# Changing a minibinder against an archaeal arsenate reductase

The target, an archaeal arsenate reductase (glutaredoxin): MAVLYHNPRCSKSRQALALLTASGNDFSQVLYLRSGLSKSTIIDLIARLKGEVSDLVRTGENEFKQSSISPRELGDAEVVCELIQQHPILLQRPLFDDGISVYIGRPPENILTSSFFIQG

The starting design, a 78-residue minibinder: SNELQALLIREMLKFIEFIERAKKKGDIERIFKIIRAFIKRLIELYKKSGDKKLYERFARAFLEYLAEVLFDDGDDDE

Structure prediction before any mutation:
Amino acid sequence: MAVLYHNPRCSKSRQALALLTASGNDFSQVLYLRSGLSKSTIIDLIARLKGEVSDLVRTGENEFKQSSISPRELGDAEVVCELIQQHPILLQRPLFDDGISVYIGRPPENILTSSFFIQG
Amino acid sequence: SNELQALLIREMLKFIEFIERAKKKGDIERIFKIIRAFIKRLIELYKKSGDKKLYERFARAFLEYLAEVLFDDGDDDE
Repeated sequence: MAVLYHNPRCSKSRQALALLTASGNDFSQVLYLRSGLSKSTIIDLIARLKGEVSDLVRTGENEFKQSSISPRELGDAEVVCELIQQHPILLQRPLFDDGISVYIGRPPENILTSSFFIQG
Repeated sequence: SNELQALLIREMLKFIEFIERAKKKGDIERIFKIIRAFIKRLIELYKKSGDKKLYERFARAFLEYLAEVLFDDGDDDE
């Protein structure tokens, strides 16, 4: 099942939602700021991410700045997983999991390379 | 039809970007003008293609987008 990790207050996340809805294919939404994210979910997302694991962390957020973690440590998947589990706001968004690969939609057009859009 | 879908995606993203900019300025009148322009564009493309299902998908996508943007009264969380 394809999944959008969605923040409705984020313009890029709203744009990704519109693209996915327009595709006509089924997907679900996770409002991760409400539900949080389990460690096992974050590990699986990292393992299938198109891009660098460090790209998953929003380093401009106060929660990152107040951590003892330096940006250099964000190459370590265990560090990133712990940060995001403790502080879901740190997850980069929009994040789209097509069931095979995981895409960061910045810009939102990046998700269009997914096989989710290629198949009718 | 794949070319038409790709065109509609890029058109919708363009109009959504205009709406997001207008929202940041609090320009509600501009938002509605952009909505009307996109709906007109969607209808033009539907008349050329005759593909009712494609039109319905994009109309639904745009309406769902509007529901989130028009009822969000907080700061845009980049």

The site centres on a target helix running from Ser11 to Ser23, with Glu109 and Leu112 alongside. The loop before that helix supplies His6, Pro8 and Arg9, and other loops bring in Arg58, Glu61, Arg93 and Arg106. The binder lays its first and third helices against the target helix and extends an acidic tail toward the loops.

All the structures and shifts in binding described here come from computation, not from experiment. Each trial changes the best binder so far, called the incumbent, and is compared with it.

## Trial 1: glutamine in place of Ala61, serine in place of Asp75, tyrosine in place of Asp76

Together these changes are predicted to weaken binding greatly. In the binder's third helix, Gln61 gains a hydrogen bond to the target's Thr21 but gives up alanine's contact with Ala22. In the tail, Ser75 makes no lasting contact, and Tyr76 loses aspartate's hydrogen bonds to target Ser11 and salt bridge to Arg14. Crowding at position 61 or loss of negative charge could be responsible; the trial cannot separate them.

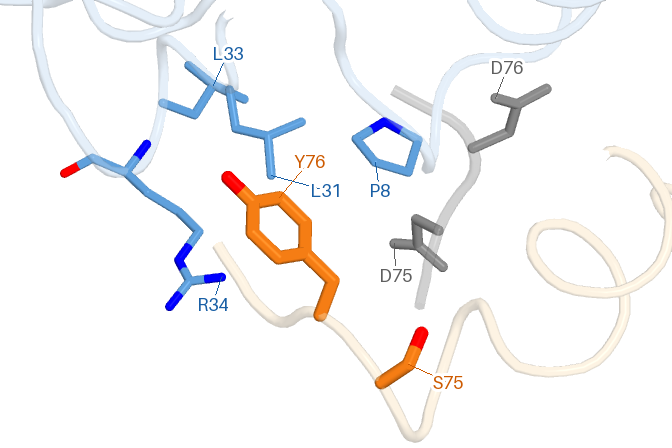
Tyrosine in place of Asp76 and serine in place of Asp75 near target Pro8, Leu31, Leu33 and Arg34, with the old binder laid onto the new pose, old side chains gray, new ones orange and target residues blue. Here and below, any dashes link polar atoms that lie close in one sampled model; the text goes by what most predictions agree on, which may be fewer bonds.

## Trial 2: lysine in place of Arg60

The change is predicted to be neutral. Arg60, in the third helix, has no persistent partner, whereas lysine rests against the target's Thr21. Meanwhile the binder's Asp76 lets go of target Ser11. Either these differences offset each other or neither matters much, and the starting design remains the incumbent.

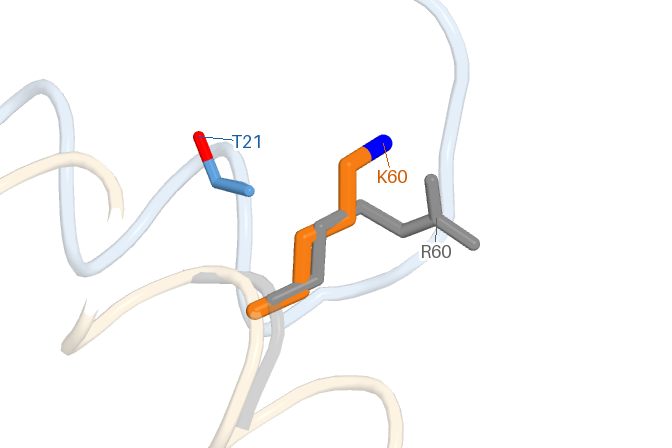
Lysine in place of Arg60, beside target Thr21.

## Trial 3: alanine in place of Met12

This variant is predicted to bind much more weakly. From the first helix, Met12 lies against the target's Ala18 and Leu19, and alanine is too short to stay in contact with either. The binder's Val69 and Asp72 also lose interactions with target Arg14. Methionine's long nonpolar side chain probably both covers a hydrophobic patch and helps seat the binder.

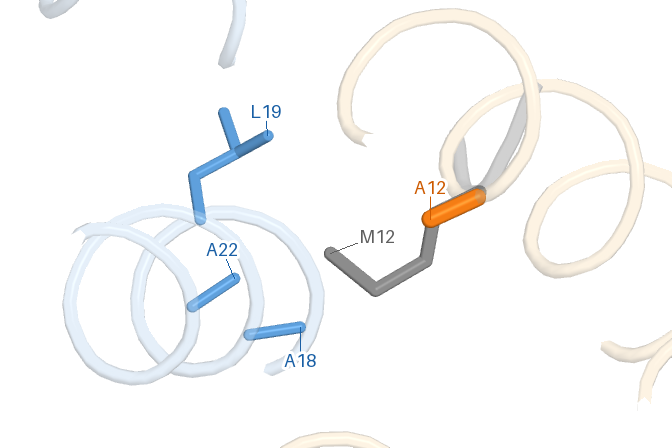
Alanine in place of Met12, with target Ala18, Leu19 and Ala22.

## Trial 4: leucine in place of Glu64

Leucine is predicted to leave binding about the same, and is not kept. Both side chains only graze the target's Thr21 from the third helix, so the added hydrophobicity probably has little to bury against. The binder's Asp76 again releases target Ser11 without evident cost, suggesting that this contact is dispensable.

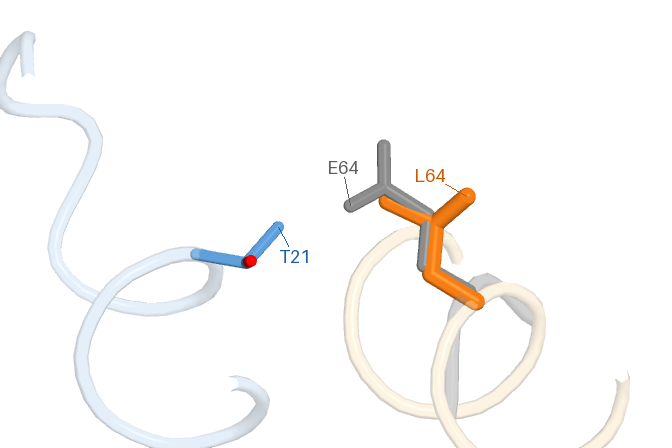
Leucine in place of Glu64, near target Thr21.

## Trial 5: histidine in place of Glu17, lysine in place of Glu20, serine in place of Asp77

The combination is predicted to be strongly deleterious. In the first helix, His17 removes a negative charge near the target's Glu109, while Lys20 pairs with Glu109 instead of making glutamate's salt bridge to Arg14. In the tail, Ser77 loses aspartate's hold on target Arg93. The pose shifts, taking the binder's Met12 off target Ala18 and its Leu13 off Leu19. Charge reversal beside an arginine is a plausible cause, though no change is tested alone.

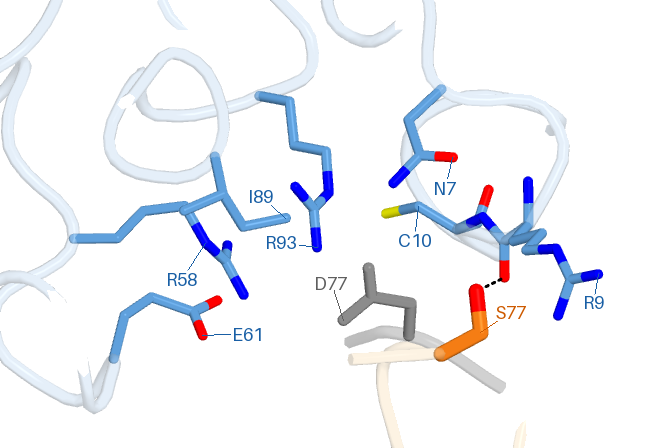
Serine in place of Asp77, with target residues including Arg58, Glu61 and Arg93.

## Trial 6: arginine in place of Tyr65

Arginine here is predicted to weaken binding severely. Tyr65, in the third helix, leans on the target's Arg14, and an aromatic ring suits arginine's flat, charged group. A second arginine would be expected to repel it. The variant yields no reliable pose, however, so that explanation remains conjecture.

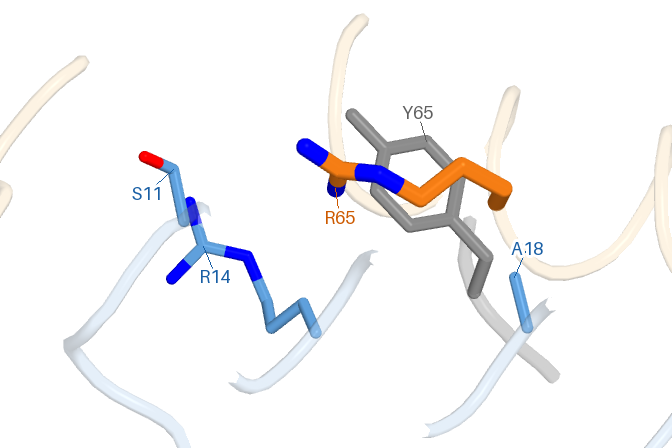
Arginine in place of Tyr65, with target Ser11, Arg14 and Ala18.

## Trial 7: methionine in place of Leu13

The design is predicted to bind more tightly, and becomes the incumbent. Leu13, in the first helix, touches the target's Leu19 and Glu109; methionine keeps Leu19 and meets Gln15 instead. A flexible, unbranched chain may fit this surface better. The gain comes even though the binder's Asp76 leaves target Ser11.

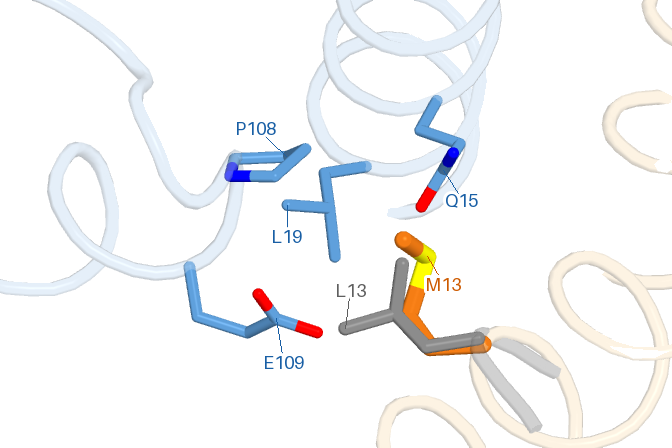
Methionine in place of Leu13, with target Gln15, Leu19, Pro108 and Glu109.

## Trial 8: histidine in place of Phe58, threonine in place of Asp72, glutamate in place of Asp73

As a set, these changes are predicted to be neutral, and none is carried forward. In the third helix, His58 covers the target's Ala22 as phenylalanine does. In the tail, Thr72 trades contact with target Arg9 and a salt bridge to Arg14 for contact with Pro8. Glu73 hydrogen-bonds to Arg9 through its own backbone, where aspartate makes a salt bridge. Gains and losses may be cancelling.

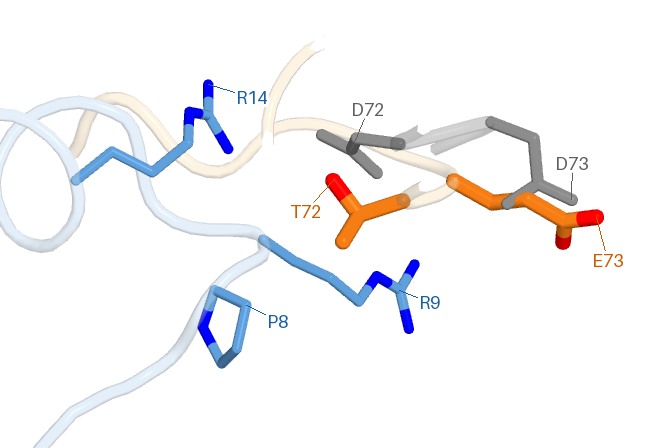
Threonine in place of Asp72 and glutamate in place of Asp73, with target Pro8, Arg9 and Arg14.

## Trial 9: tyrosine in place of Ala61

With tyrosine, the design is predicted to bind far more weakly. Ala61 sits against the target's Thr21 and Ala22. Tyrosine leaves Ala22 and reaches out to hydrogen-bond with target Asp26 and the backbone of Phe27, while the binder's Met13 comes off Gln15 and Leu19 and its Glu20 off Ser11. The ring seems too bulky to let the helices seat as before, a reading that also fits glutamine in trial 1.

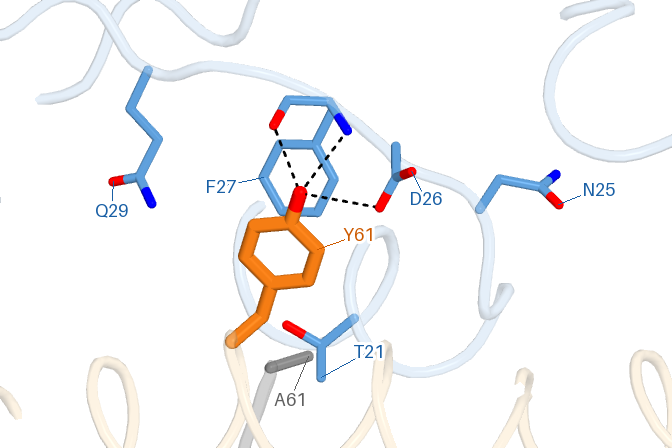
Tyrosine in place of Ala61 near target Thr21, Asp26 and Phe27, with the old binder laid onto the new pose.

## Trial 10: proline in place of Glu68

Proline is predicted to be deleterious. Glu68, late in the third helix, hydrogen-bonds to the target's His6 and lies against Pro8 and Arg14; proline retains only Arg14. The binder's Asp72 and Asp73 also lose interactions with target Arg9. Since proline lacks a backbone amide hydrogen, it may disturb the helix as well as removing contacts.

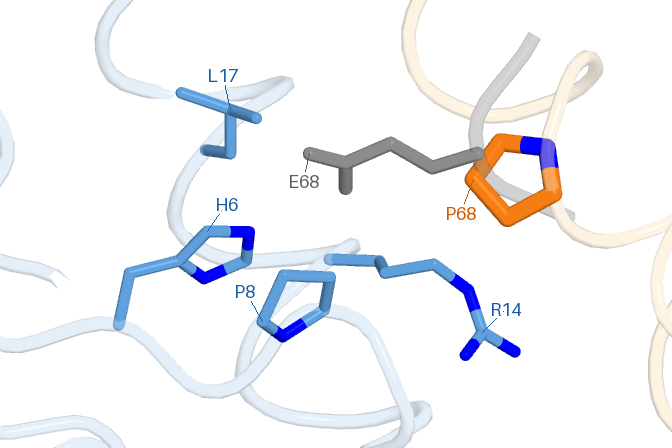
Proline in place of Glu68, with target His6, Pro8, Arg14 and Leu17.

## Trial 11: valine in place of Asp72

Valine is predicted to strengthen binding and joins Met13 in the incumbent. This tail position gives up its salt bridge to the target's Arg14, keeps contact with Arg9 and adds Pro8. Nonpolar packing against the proline ring may be worth more than an exposed ion pair. Threonine also reaches Pro8 in trial 8, but it is more polar and comes with other changes.

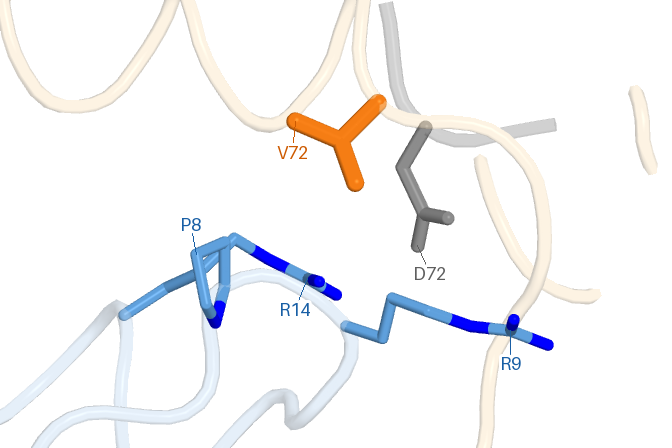
Valine in place of Asp72, with target Pro8, Arg9 and Arg14.

## Trial 12: alanine in place of Glu20

This change is predicted to weaken binding. From the first helix, Glu20 hydrogen-bonds to the target's Ser11 and forms a salt bridge with Arg14. Alanine can do neither and merely brushes Ser11 and Gln15. As with lysine in trial 5, the result suggests that Arg14 benefits from an acidic partner here.

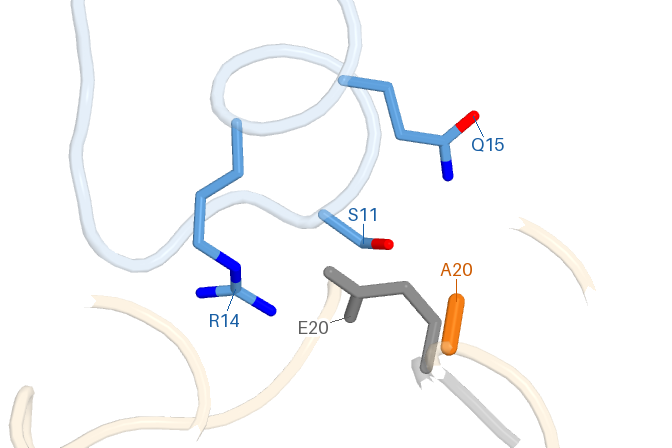
Alanine in place of Glu20, with target Ser11, Arg14 and Gln15.

## Trial 13: leucine in place of Ile9

The swap is predicted to be neutral, so isoleucine stays. In the incumbent's first helix, Ile9 only skims the target's Leu19 and Leu112, while leucine settles against Leu19. The binder's Asp76 and Asp77 gain salt bridges to target Arg9 and Arg106, respectively. The contacts do not explain why these additions bring no benefit.

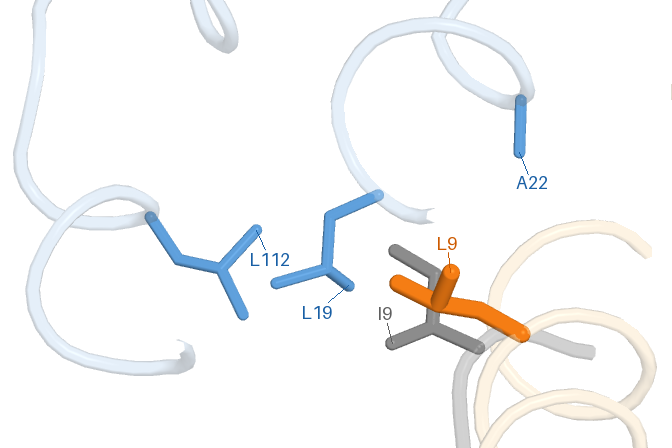
Leucine in place of Ile9, with target Leu19, Ala22 and Leu112.

## Trial 14: glutamine in place of Ile16, alanine in place of Phe18, asparagine in place of Asp77

Together these are predicted to be beneficial, and all enter the incumbent. In the first helix, Gln16 preserves isoleucine's contact with the target's Gln15, and position 18 makes no sustained contact before or after. In the tail, Asp77 rests on target Ser11, whereas Asn77 hydrogen-bonds to Glu61 and, through its backbone, to Arg58 and Arg93. A neutral amide should suit the neighbourhood of Glu61 better than another acid. Still, the binder's Met12 also gains contact with target Leu19, and no single change can be credited.

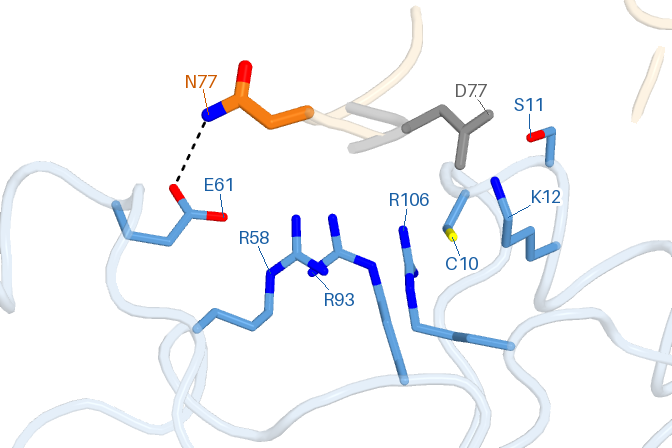
Asparagine in place of Asp77, with target residues including Ser11, Arg58, Glu61 and Arg93.

## Trial 15: aspartate in place of Glu68

The variant is predicted to bind more weakly. Aspartate keeps the charge, the hydrogen bond to the target's His6 and the contact with Arg14, but no longer reaches Pro8. The binder's Asn77 also loses its bond to target Glu61. Both replacements at position 68 give up Pro8, which suggests that glutamate's length matters.

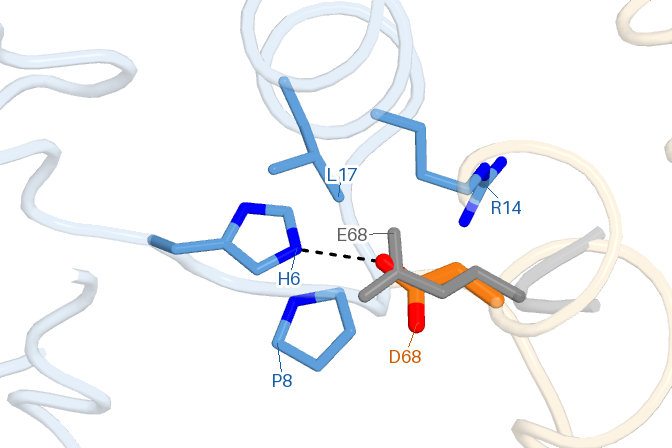
Aspartate in place of Glu68, with target His6, Pro8, Arg14 and Leu17.

## Trial 16: lysine in place of Glu17

Reversing this charge is predicted to be neutral, and glutamate remains. Glu17, in the first helix, hardly meets the target's Gln15, while lysine forms a salt bridge with Glu109 and the binder's Met13 gains contact with Leu112. The new ion pair may only repay the cost of shedding water and fixing a flexible side chain.

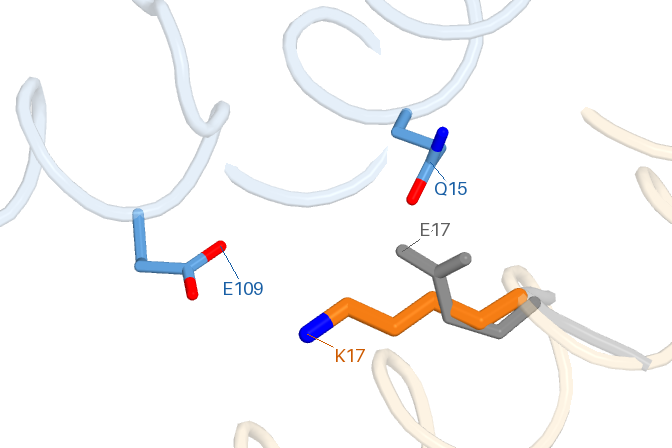
Lysine in place of Glu17, with target Gln15 and Glu109.

## Trial 17: lysine in place of Gln5

Lysine is predicted to have little effect on binding and is not adopted. Early in the first helix, Gln5 has no regular partner, and lysine makes only glancing contact with the target's Ser23 and Gly120. The position appears too peripheral for this change to matter.

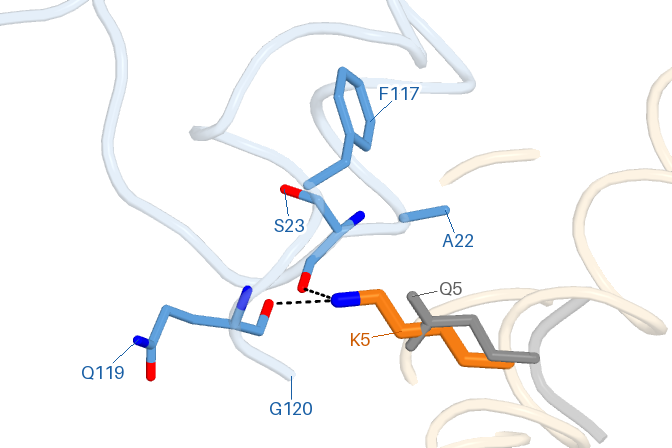
Lysine in place of Gln5, with target residues including Ser23 and Gly120.

## The final design

The best design overall is the incumbent from trial 14: SNELQALLIREMMKFQEAIERAKKKGDIERIFKIIRAFIKRLIELYKKSGDKKLYERFARAFLEYLAEVLFVDGDDNE

It carries methionine in place of Leu13, glutamine in place of Ile16, alanine in place of Phe18, valine in place of Asp72 and asparagine in place of Asp77. It is predicted to bind much more tightly than the starting design, and its interface is modelled with confidence.

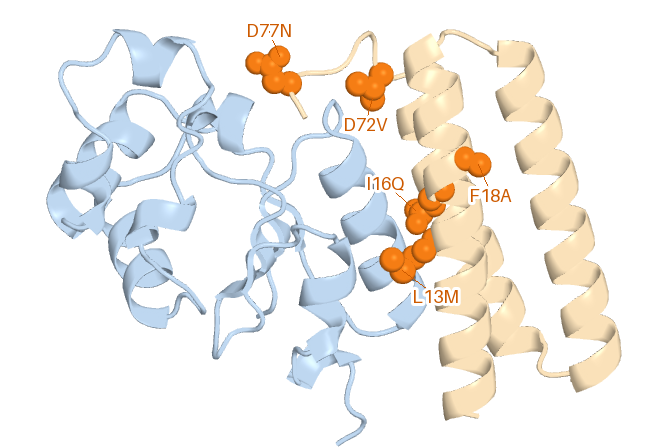
The final complex, with the target pale blue, the binder pale orange and side chains that differ from the start as orange spheres.

## What this target wants from a binder

Along the target helix, the predictions favor long, flexible nonpolar side chains at binder positions 12 and 13, where methionines cover the target's Ala18 and Leu19. They favor a small residue at position 61, against target Thr21 and Ala22.

Around the target's Arg14, they favor glutamate at binder position 20 for the salt bridge, tyrosine at 65 for packing, and glutamate at 68, long enough to engage both target His6 and Pro8. In the tail, valine at 72 suits target Pro8 and Arg9. Asparagine at 77 fits among target Arg58, Glu61 and Arg93, although its support comes only from a combined change.

The predictions argue against shortening the binder's Met12 or Glu68, enlarging Ala61, removing the acid at position 20 or putting arginine at 65. They show little reward for the changes tried at binder positions 5, 9, 17, 60 and 64. On this target, a new hydrogen bond or salt bridge is not enough to improve predicted binding, especially when the packing between the helices is disturbed.